The binder covers a largely helical surface of the periplasmic heavy metal sensor from Porphyromonas crevioricanis, where aromatic and aliphatic side chains lie among arginines. It is an 84-residue helical minibinder, and each mutant is compared with the parent sequence, meaning the best-ranked design up to that point. All structures and outcomes are computational estimates, and none has been measured.

Target sequence: MRKILLPLYLGLQLLWLCCPDSLSAQETSRGRCPAGPWYKKACIEYETFVLKELQLTDDETRAFLPLMRVYDRRRVDCMRSALRLRREIETKVNPTDREIDDLLDQLYEAKLSSIEIQKEYYDKLKGVIPRQKILKLSRLSRKFVSTKLMSDDH

Starting binder sequence: SLKEIAEKAQNGELDAKDALKEVKAVLRKNGDDLTLDDLITLDDIRVAMEDNADESDPEAQKAIATLFAIIYFLELMQFDSFKQ

Computed backbone of the complex, before any changes:
Amino acid sequence: MRKILLPLYLGLQLLWLCCPDSLSAQETSRGRCPAGPWYKKACIEYETFVLKELQLTDDETRAFLPLMRVYDRRRVDCMRSALRLRREIETKVNPTDREIDDLLDQLYEAKLSSIEIQKEYYDKLKGVIPRQKILKLSRLSRKFVSTKLMSDDH
Amino acid sequence: SLKEIAEKAQNGELDAKDALKEVKAVLRKNGDDLTLDDLITLDDIRVAMEDNADESDPEAQKAIATLFAIIYFLELMQFDSFKQ
Repeated sequence: MRKILLPLYLGLQLLWLCCPDSLSAQETSRGRCPAGPWYKKACIEYETFVLKELQLTDDETRAFLPLMRVYDRRRVDCMRSALRLRREIETKVNPTDREIDDLLDQLYEAKLSSIEIQKEYYDKLKGVIPRQKILKLSRLSRKFVSTKLMSDDH
Repeated sequence: SLKEIAEKAQNGELDAKDALKEVKAVLRKNGDDLTLDDLITLDDIRVAMEDNADESDPEAQKAIATLFAIIYFLELMQFDSFKQ
């Protein structure tokens, strides 16, 4: 099961790895979505925040950023799949036992995939940045939200 | 609660800027205990803000984009903070 989903998911992520960030942002988010320009700005702010918090060297930064971008997107995609399935469970009227089984199976598969992606990410980071920076990284999404996005200035 | 904010936003009782302000207040108090249902409700609030906002209103669009960004980074925290 996971082996079939993983090749398709990796294929999509390889397309992102082959495109420079400026080309990717230019082609996929140019003025089409009201949130697009602000979303890109928040992503750049997050990357800047992470680099500053981890105090990465230039060599670490060059190896780290592509991995972070790929794995952050994979984790968000898995979470969005879980959210879609949770919403379907909450809105379905009088589902059959089979429909419930199918939805719960898919939901827990999405949760398992998210955990596997997180472990794979941190395993690959062991060759890129020191373990202490990996530990600090695990808390930076929460810190960014609480200190940068939740402030009254933002 | 987030569900109360969603209901008000869906009914047009909160504009985008006020909805974001109320969301931030809830998240400051409860940000450590968010669930998948909370993320669903936050996305419902974002959709309601988009449905009711004037596309030419820059403050409304900034509020919508800010909530969209908050949701994105909360999704990244899924196993550091969320329990199901």

## Asp80→Glu

Asp80, in the binder's fifth helix, only grazes target Ser138. Does a longer acid make a difference? The mutant ranks about the same and is not kept. Glu80 brushes Ser138 and Arg139 of the target, apparently too lightly to matter.

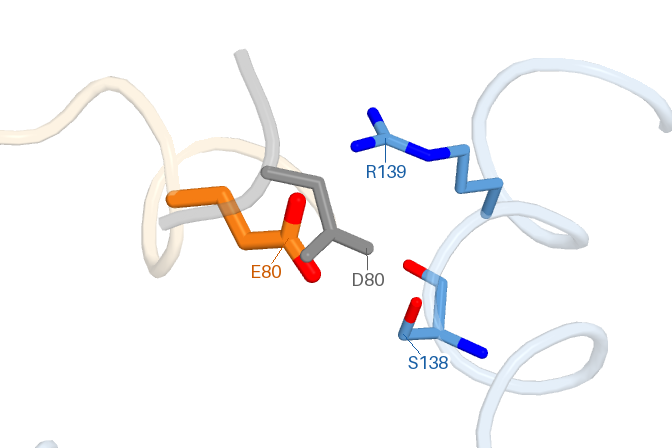
Asp80→Glu, with the old side chain in gray, the new one in orange, and target Ser138 and Arg139 in blue. Here and below, any dashes link polar atoms that lie close in one sampled model; a bond that most other predictions lack is treated as absent in the text.

## Leu39→Arg

In the binder's third helix, Leu39 rests against target Met79 and Leu83. What happens when it becomes a charged arginine? Predicted affinity hardly moves, so leucine stays. Arg39 still meets Leu83, probably through the nonpolar part of its side chain, although the Met79 contact and salt bridges elsewhere to target Arg80 and Arg86 disappear.

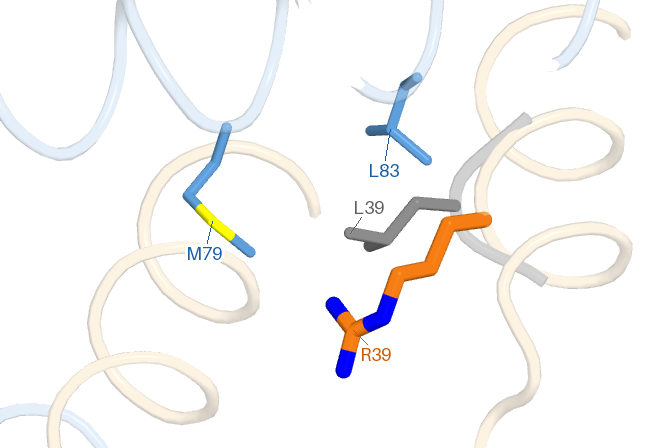
Leu39→Arg beside target Met79 and Leu83.

## Glu75→Ile

Glu75, in the binder's fourth helix, lies against target Val76, Met79 and Leu83 and forms a salt bridge with Arg80. How does a nonpolar replacement compare? The two are about level by the score, and glutamate is retained. Ile75 touches only Val76 and Met79, where hydrophobic contact may offset the missing charge pair.

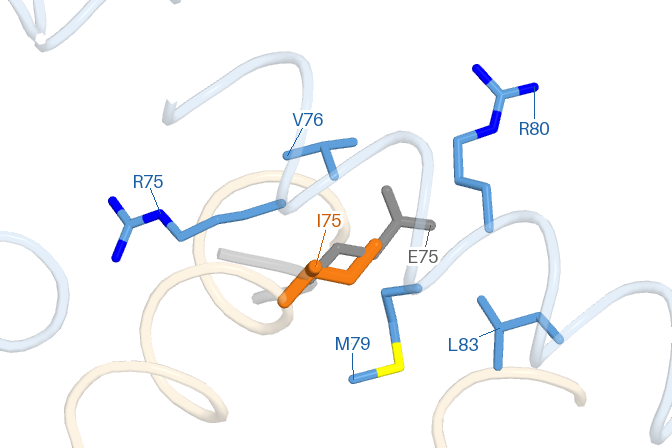
Glu75→Ile among target Arg75, Val76, Met79, Arg80 and Leu83.

## Gln61→Val

Earlier in the same helix, Gln61 skims target Pro34 and Trp38. Would valine change the ranking? It makes no appreciable difference and is set aside. Val61 has just a glancing contact with Trp38, which suggests a peripheral position.

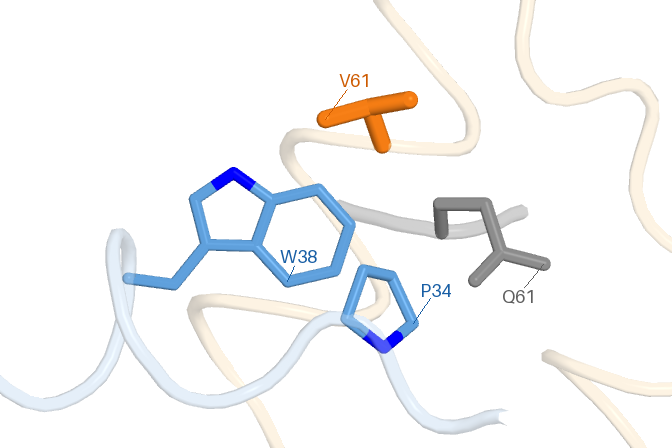
Gln61→Val near target Pro34 and Trp38.

## Leu39→Phe + Ile40→Leu + Phe73→Leu

On the binder's third helix, Leu39 meets target Met79 and Leu83, and Ile40 meets target Arg86 and Arg87. On its fourth, Phe73 nestles among target Ala42, Tyr46, Phe144 and Leu149. What comes of reshaping all three? Binding is predicted to stay much the same, and the parent sequence stands.

Phe39 keeps target Leu83, Leu40 touches target Leu83 and Arg87, and Leu73 contacts target Tyr46, Ser141, Phe144 and Val145. The surface seems to accept different hydrophobic shapes, though opposing effects could be cancelling.

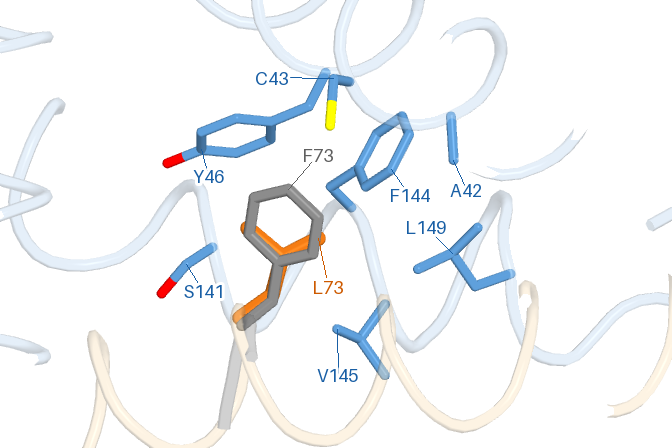
Phe73→Leu, with nearby target residues including Ala42, Tyr46, Phe144 and Val145.

## Leu27→Asp

Leu27, in the binder's second helix, leans on target Met150. How does a short acid fare there? It ranks alongside the parent sequence and is not adopted. Asp27 still touches Met150, and new contacts from binder Ile70 to Met150 and binder Leu74 to target Val145 may compensate for the lost hydrophobic surface.

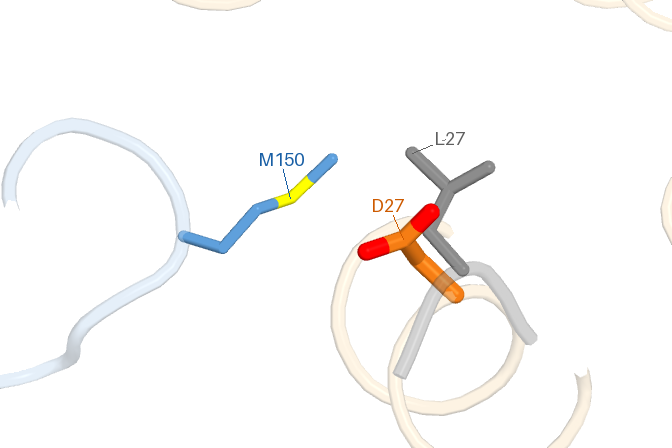
Leu27→Asp next to target Met150.

## Leu27→Val

What if the same leucine, lying on target Met150, shrinks but stays nonpolar? Predicted affinity is again essentially unchanged, and Leu27 remains. Val27 holds the Met150 contact, joined by binder Ile70. Since leucine, aspartate and valine rank alike, this position appears undemanding.

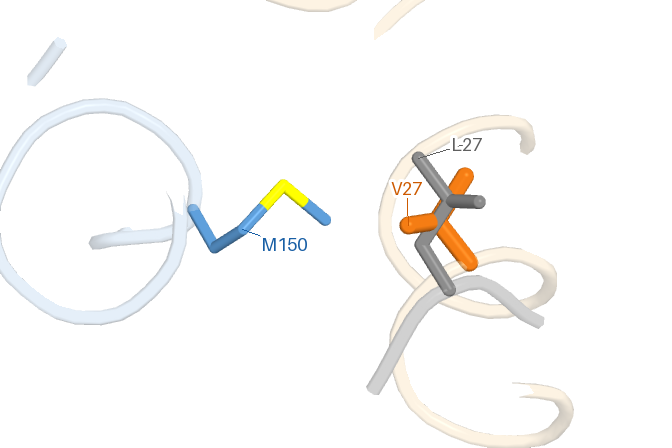
Leu27→Val next to target Met150.

## Phe68→Ser

Phe68, in the binder's fourth helix, sets its ring against target Tyr39. What follows when a small hydroxyl group replaces the ring? The mutant ranks better and becomes the parent sequence. Ser68 has no persistent contact with the target, so direct contacts do not explain the gain. One possibility is that the bulky ring hindered the helix from settling into place.

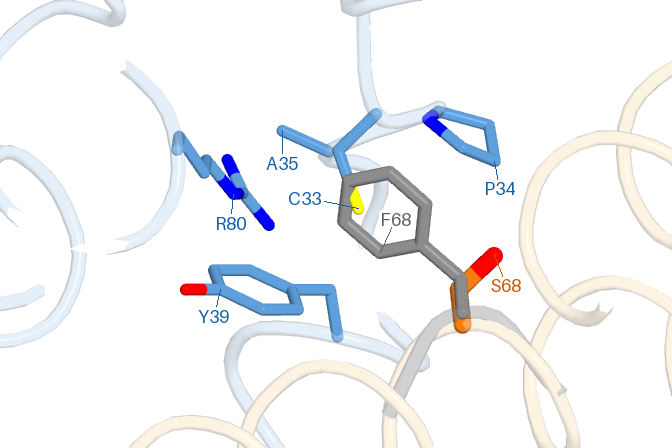
Phe68→Ser with target Cys33, Pro34, Ala35, Tyr39 and Arg80.

## Val47→Thr

In the new parent sequence, Val47 of the third helix touches target Arg30. Does a polar side chain of similar shape alter anything? No real change in affinity is expected, and valine stays. Thr47 makes no lasting contact, which implies that the Arg30 contact contributes little.

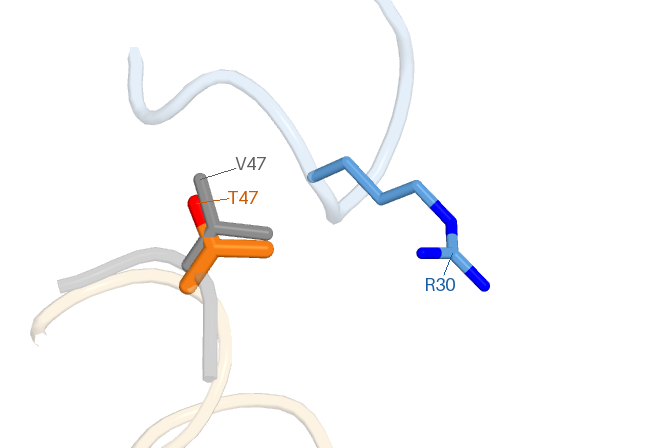
Val47→Thr near target Arg30.

## Phe79→Thr

Phe79, in the binder's fifth helix, lies across target Arg75, Met79 and Ser114. How does the much smaller threonine do? It ranks about equally and is not carried forward. Thr79 still touches Arg75 and Met79, and it forms hydrogen bonds with target Arg75 and, through its own backbone, Gln118. These polar contacts plausibly make up for the ring.

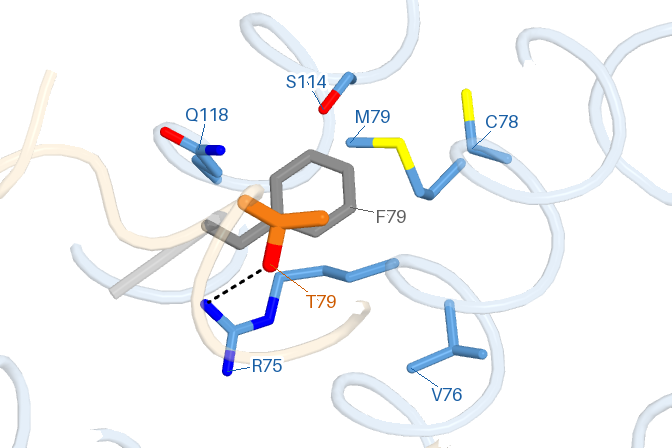
Phe79→Thr, with nearby target residues including Arg75, Met79, Ser114 and Gln118.

## Arg46→Phe

From the binder's third helix, Arg46 hydrogen-bonds to the backbone of target Arg32. What does an aromatic ring do in its place? The mutant is neither superior nor inferior by the score, so arginine remains. Phe46 rests against Arg32, apparently an even trade for the hydrogen bond.

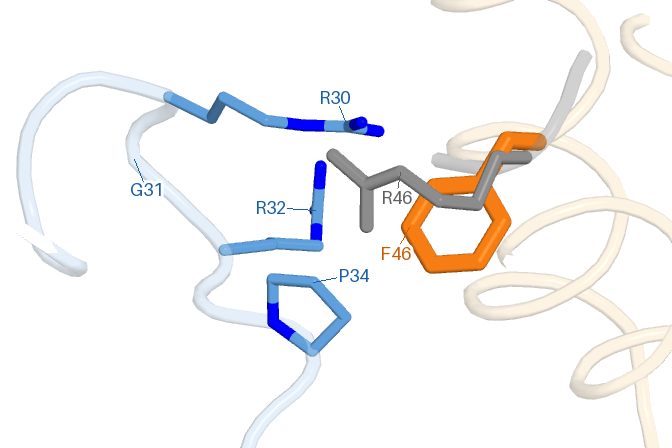
Arg46→Phe alongside target Arg30, Gly31, Arg32 and Pro34.

## Asp44→Tyr

Asp44, also in the third helix, forms a salt bridge with target Arg87. How does a ring fare beside this arginine? The mutation is predicted to weaken binding and is dropped. Tyr44 touches Arg87 but cannot pair with its charge, and the neighboring bridge from binder Asp37 to target Arg86 is lost too. This positively charged patch probably favors an acid at position 44.

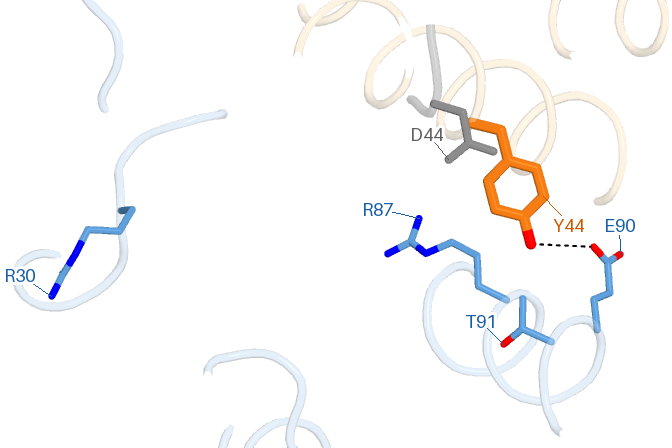
Asp44→Tyr with target Arg30, Arg87, Glu90 and Thr91.

## Asp80→Lys

In the current parent sequence, Asp80 forms a salt bridge with target Arg75, touches Ser138 and hydrogen-bonds to Ser141. What does reversing its charge do? Predicted affinity is far higher, and Lys80 joins Ser68 in the parent sequence.

Lys80 has no stable partner on the target, so its own contacts cannot explain the result. Elsewhere, binder Arg28 gains contact with target Met150, binder Asp43 pairs with target Arg32, and the backbone of binder Phe73 bonds to target Ser141. Glutamate made no difference here in the starting design, so losing the acid or gaining a positive charge may be what lets the interface settle more favorably.

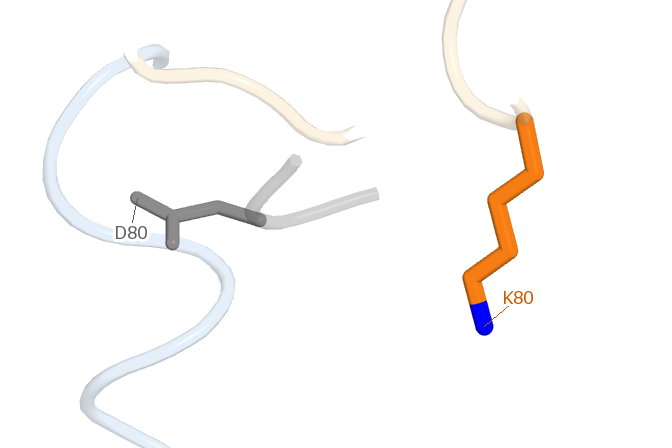
Asp80→Lys, with the old binder laid onto the new pose and no target residue close enough to draw.

## Gly31→Leu

Gly31 sits in the loop after the binder's second helix, without a consistent target contact. What does giving it a side chain achieve? The ranking barely changes, and the parent sequence keeps glycine. Leu31 reaches target Arg142, Val145, Ser146 and Leu149, but the second helix gives up contacts with target Met150 while gaining others with Leu149. The gains and losses may balance.

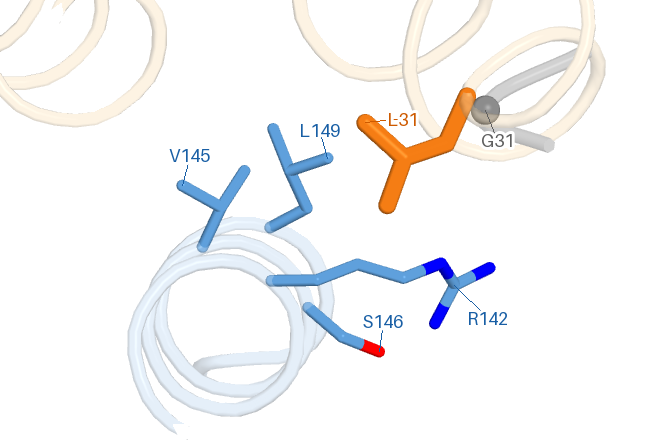
Gly31→Leu facing target Arg142, Val145, Ser146 and Leu149.

## Ile70→Leu

Ile70, in the binder's fourth helix, presses against target Leu149. Does it matter where the side chain branches? The mutant ranks far worse, so isoleucine stays.

Leu70 touches both Leu149 and Met150 of the target, yet binder Arg28 no longer packs against Met150, binder Leu36 leaves target Met79, and binder Asp43 loses its bridge to target Arg32. The altered shape may disturb how the helices sit, although the contacts do not fully account for so large a drop.

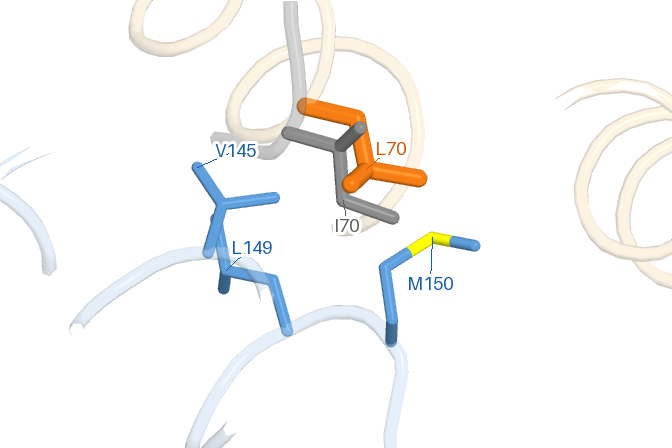
Ile70→Leu beside target Val145, Leu149 and Met150.

## Gly31→Leu + Asp37→Ser + Phe73→Gly

The binder's loop residue Gly31 has no regular partner. Its Asp37, in the third helix, pairs with target Arg86 but lies near the like charge of Glu90. Its Phe73 touches target Ala42, Tyr46 and Phe144 and makes a backbone hydrogen bond to Ser141. What happens when all three change? The combination is expected to enhance affinity, and all three mutations are kept.

The binder shifts on the target. Leu31 lies on target Arg142, Val145 and Leu149, Ser37 hydrogen-bonds to target Glu90, and Gly73 only skims target Ser141, Phe144 and Val145. Relief of charge repulsion and removal of a bulky ring may allow the new fit. Leu31 alone made little difference, and the other two mutations are not tested separately, so no single one earns the credit.

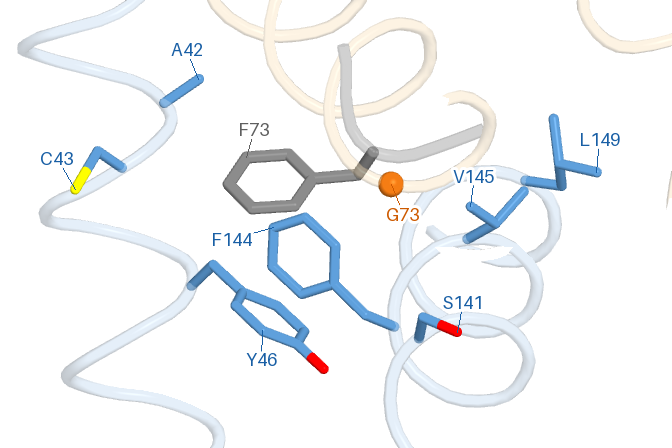
Phe73→Gly, with nearby target residues including Ala42, Tyr46, Ser141, Phe144 and Val145.

## What the target favors

The best design overall carries Gly31→Leu + Asp37→Ser + Phe68→Ser + Phe73→Gly + Asp80→Lys. It ranks far better than the start, and its interface is predicted with confidence.

Final binder sequence: SLKEIAEKAQNGELDAKDALKEVKAVLRKNLDDLTLSDLITLDDIRVAMEDNADESDPEAQKAIATLSAIIYGLELMQFKSFKQ

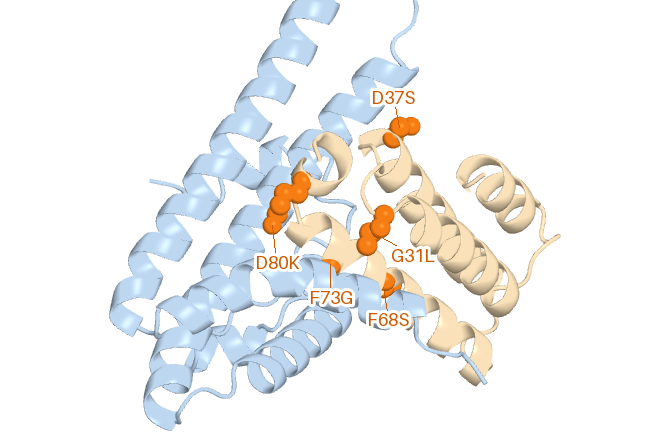
The whole final complex, with the target in pale blue, the binder in pale orange and side chains that differ from the start as orange spheres.

The predictions favor a broad nonpolar face with well-placed charges. In the final model, binder Tyr72 and Leu76 cover target Tyr46 and Val76, binder Leu36, Leu39 and Ile40 gather around target Leu83, and binder Leu31, Ile70 and Leu74 cover the patch formed by target Val145 and Leu149. The binder's Asp32 pairs with target Arg142, its Asp43 and Glu75 with target Arg80, and its Asp44 with target Arg87.

The clearest predicted preferences in the binder are for isoleucine at 70, aspartate at 44, lysine over an acid at 80, and serine over phenylalanine at 68. Leu31, Ser37 and Gly73 are favored as a set, while positions 27, 39, 46, 47, 61, 75 and 79 tolerate the replacements tried. The predictions argue against leucine at 70, against tyrosine in place of the acid at 44, and against assuming that a side chain helps simply because it touches more of the target.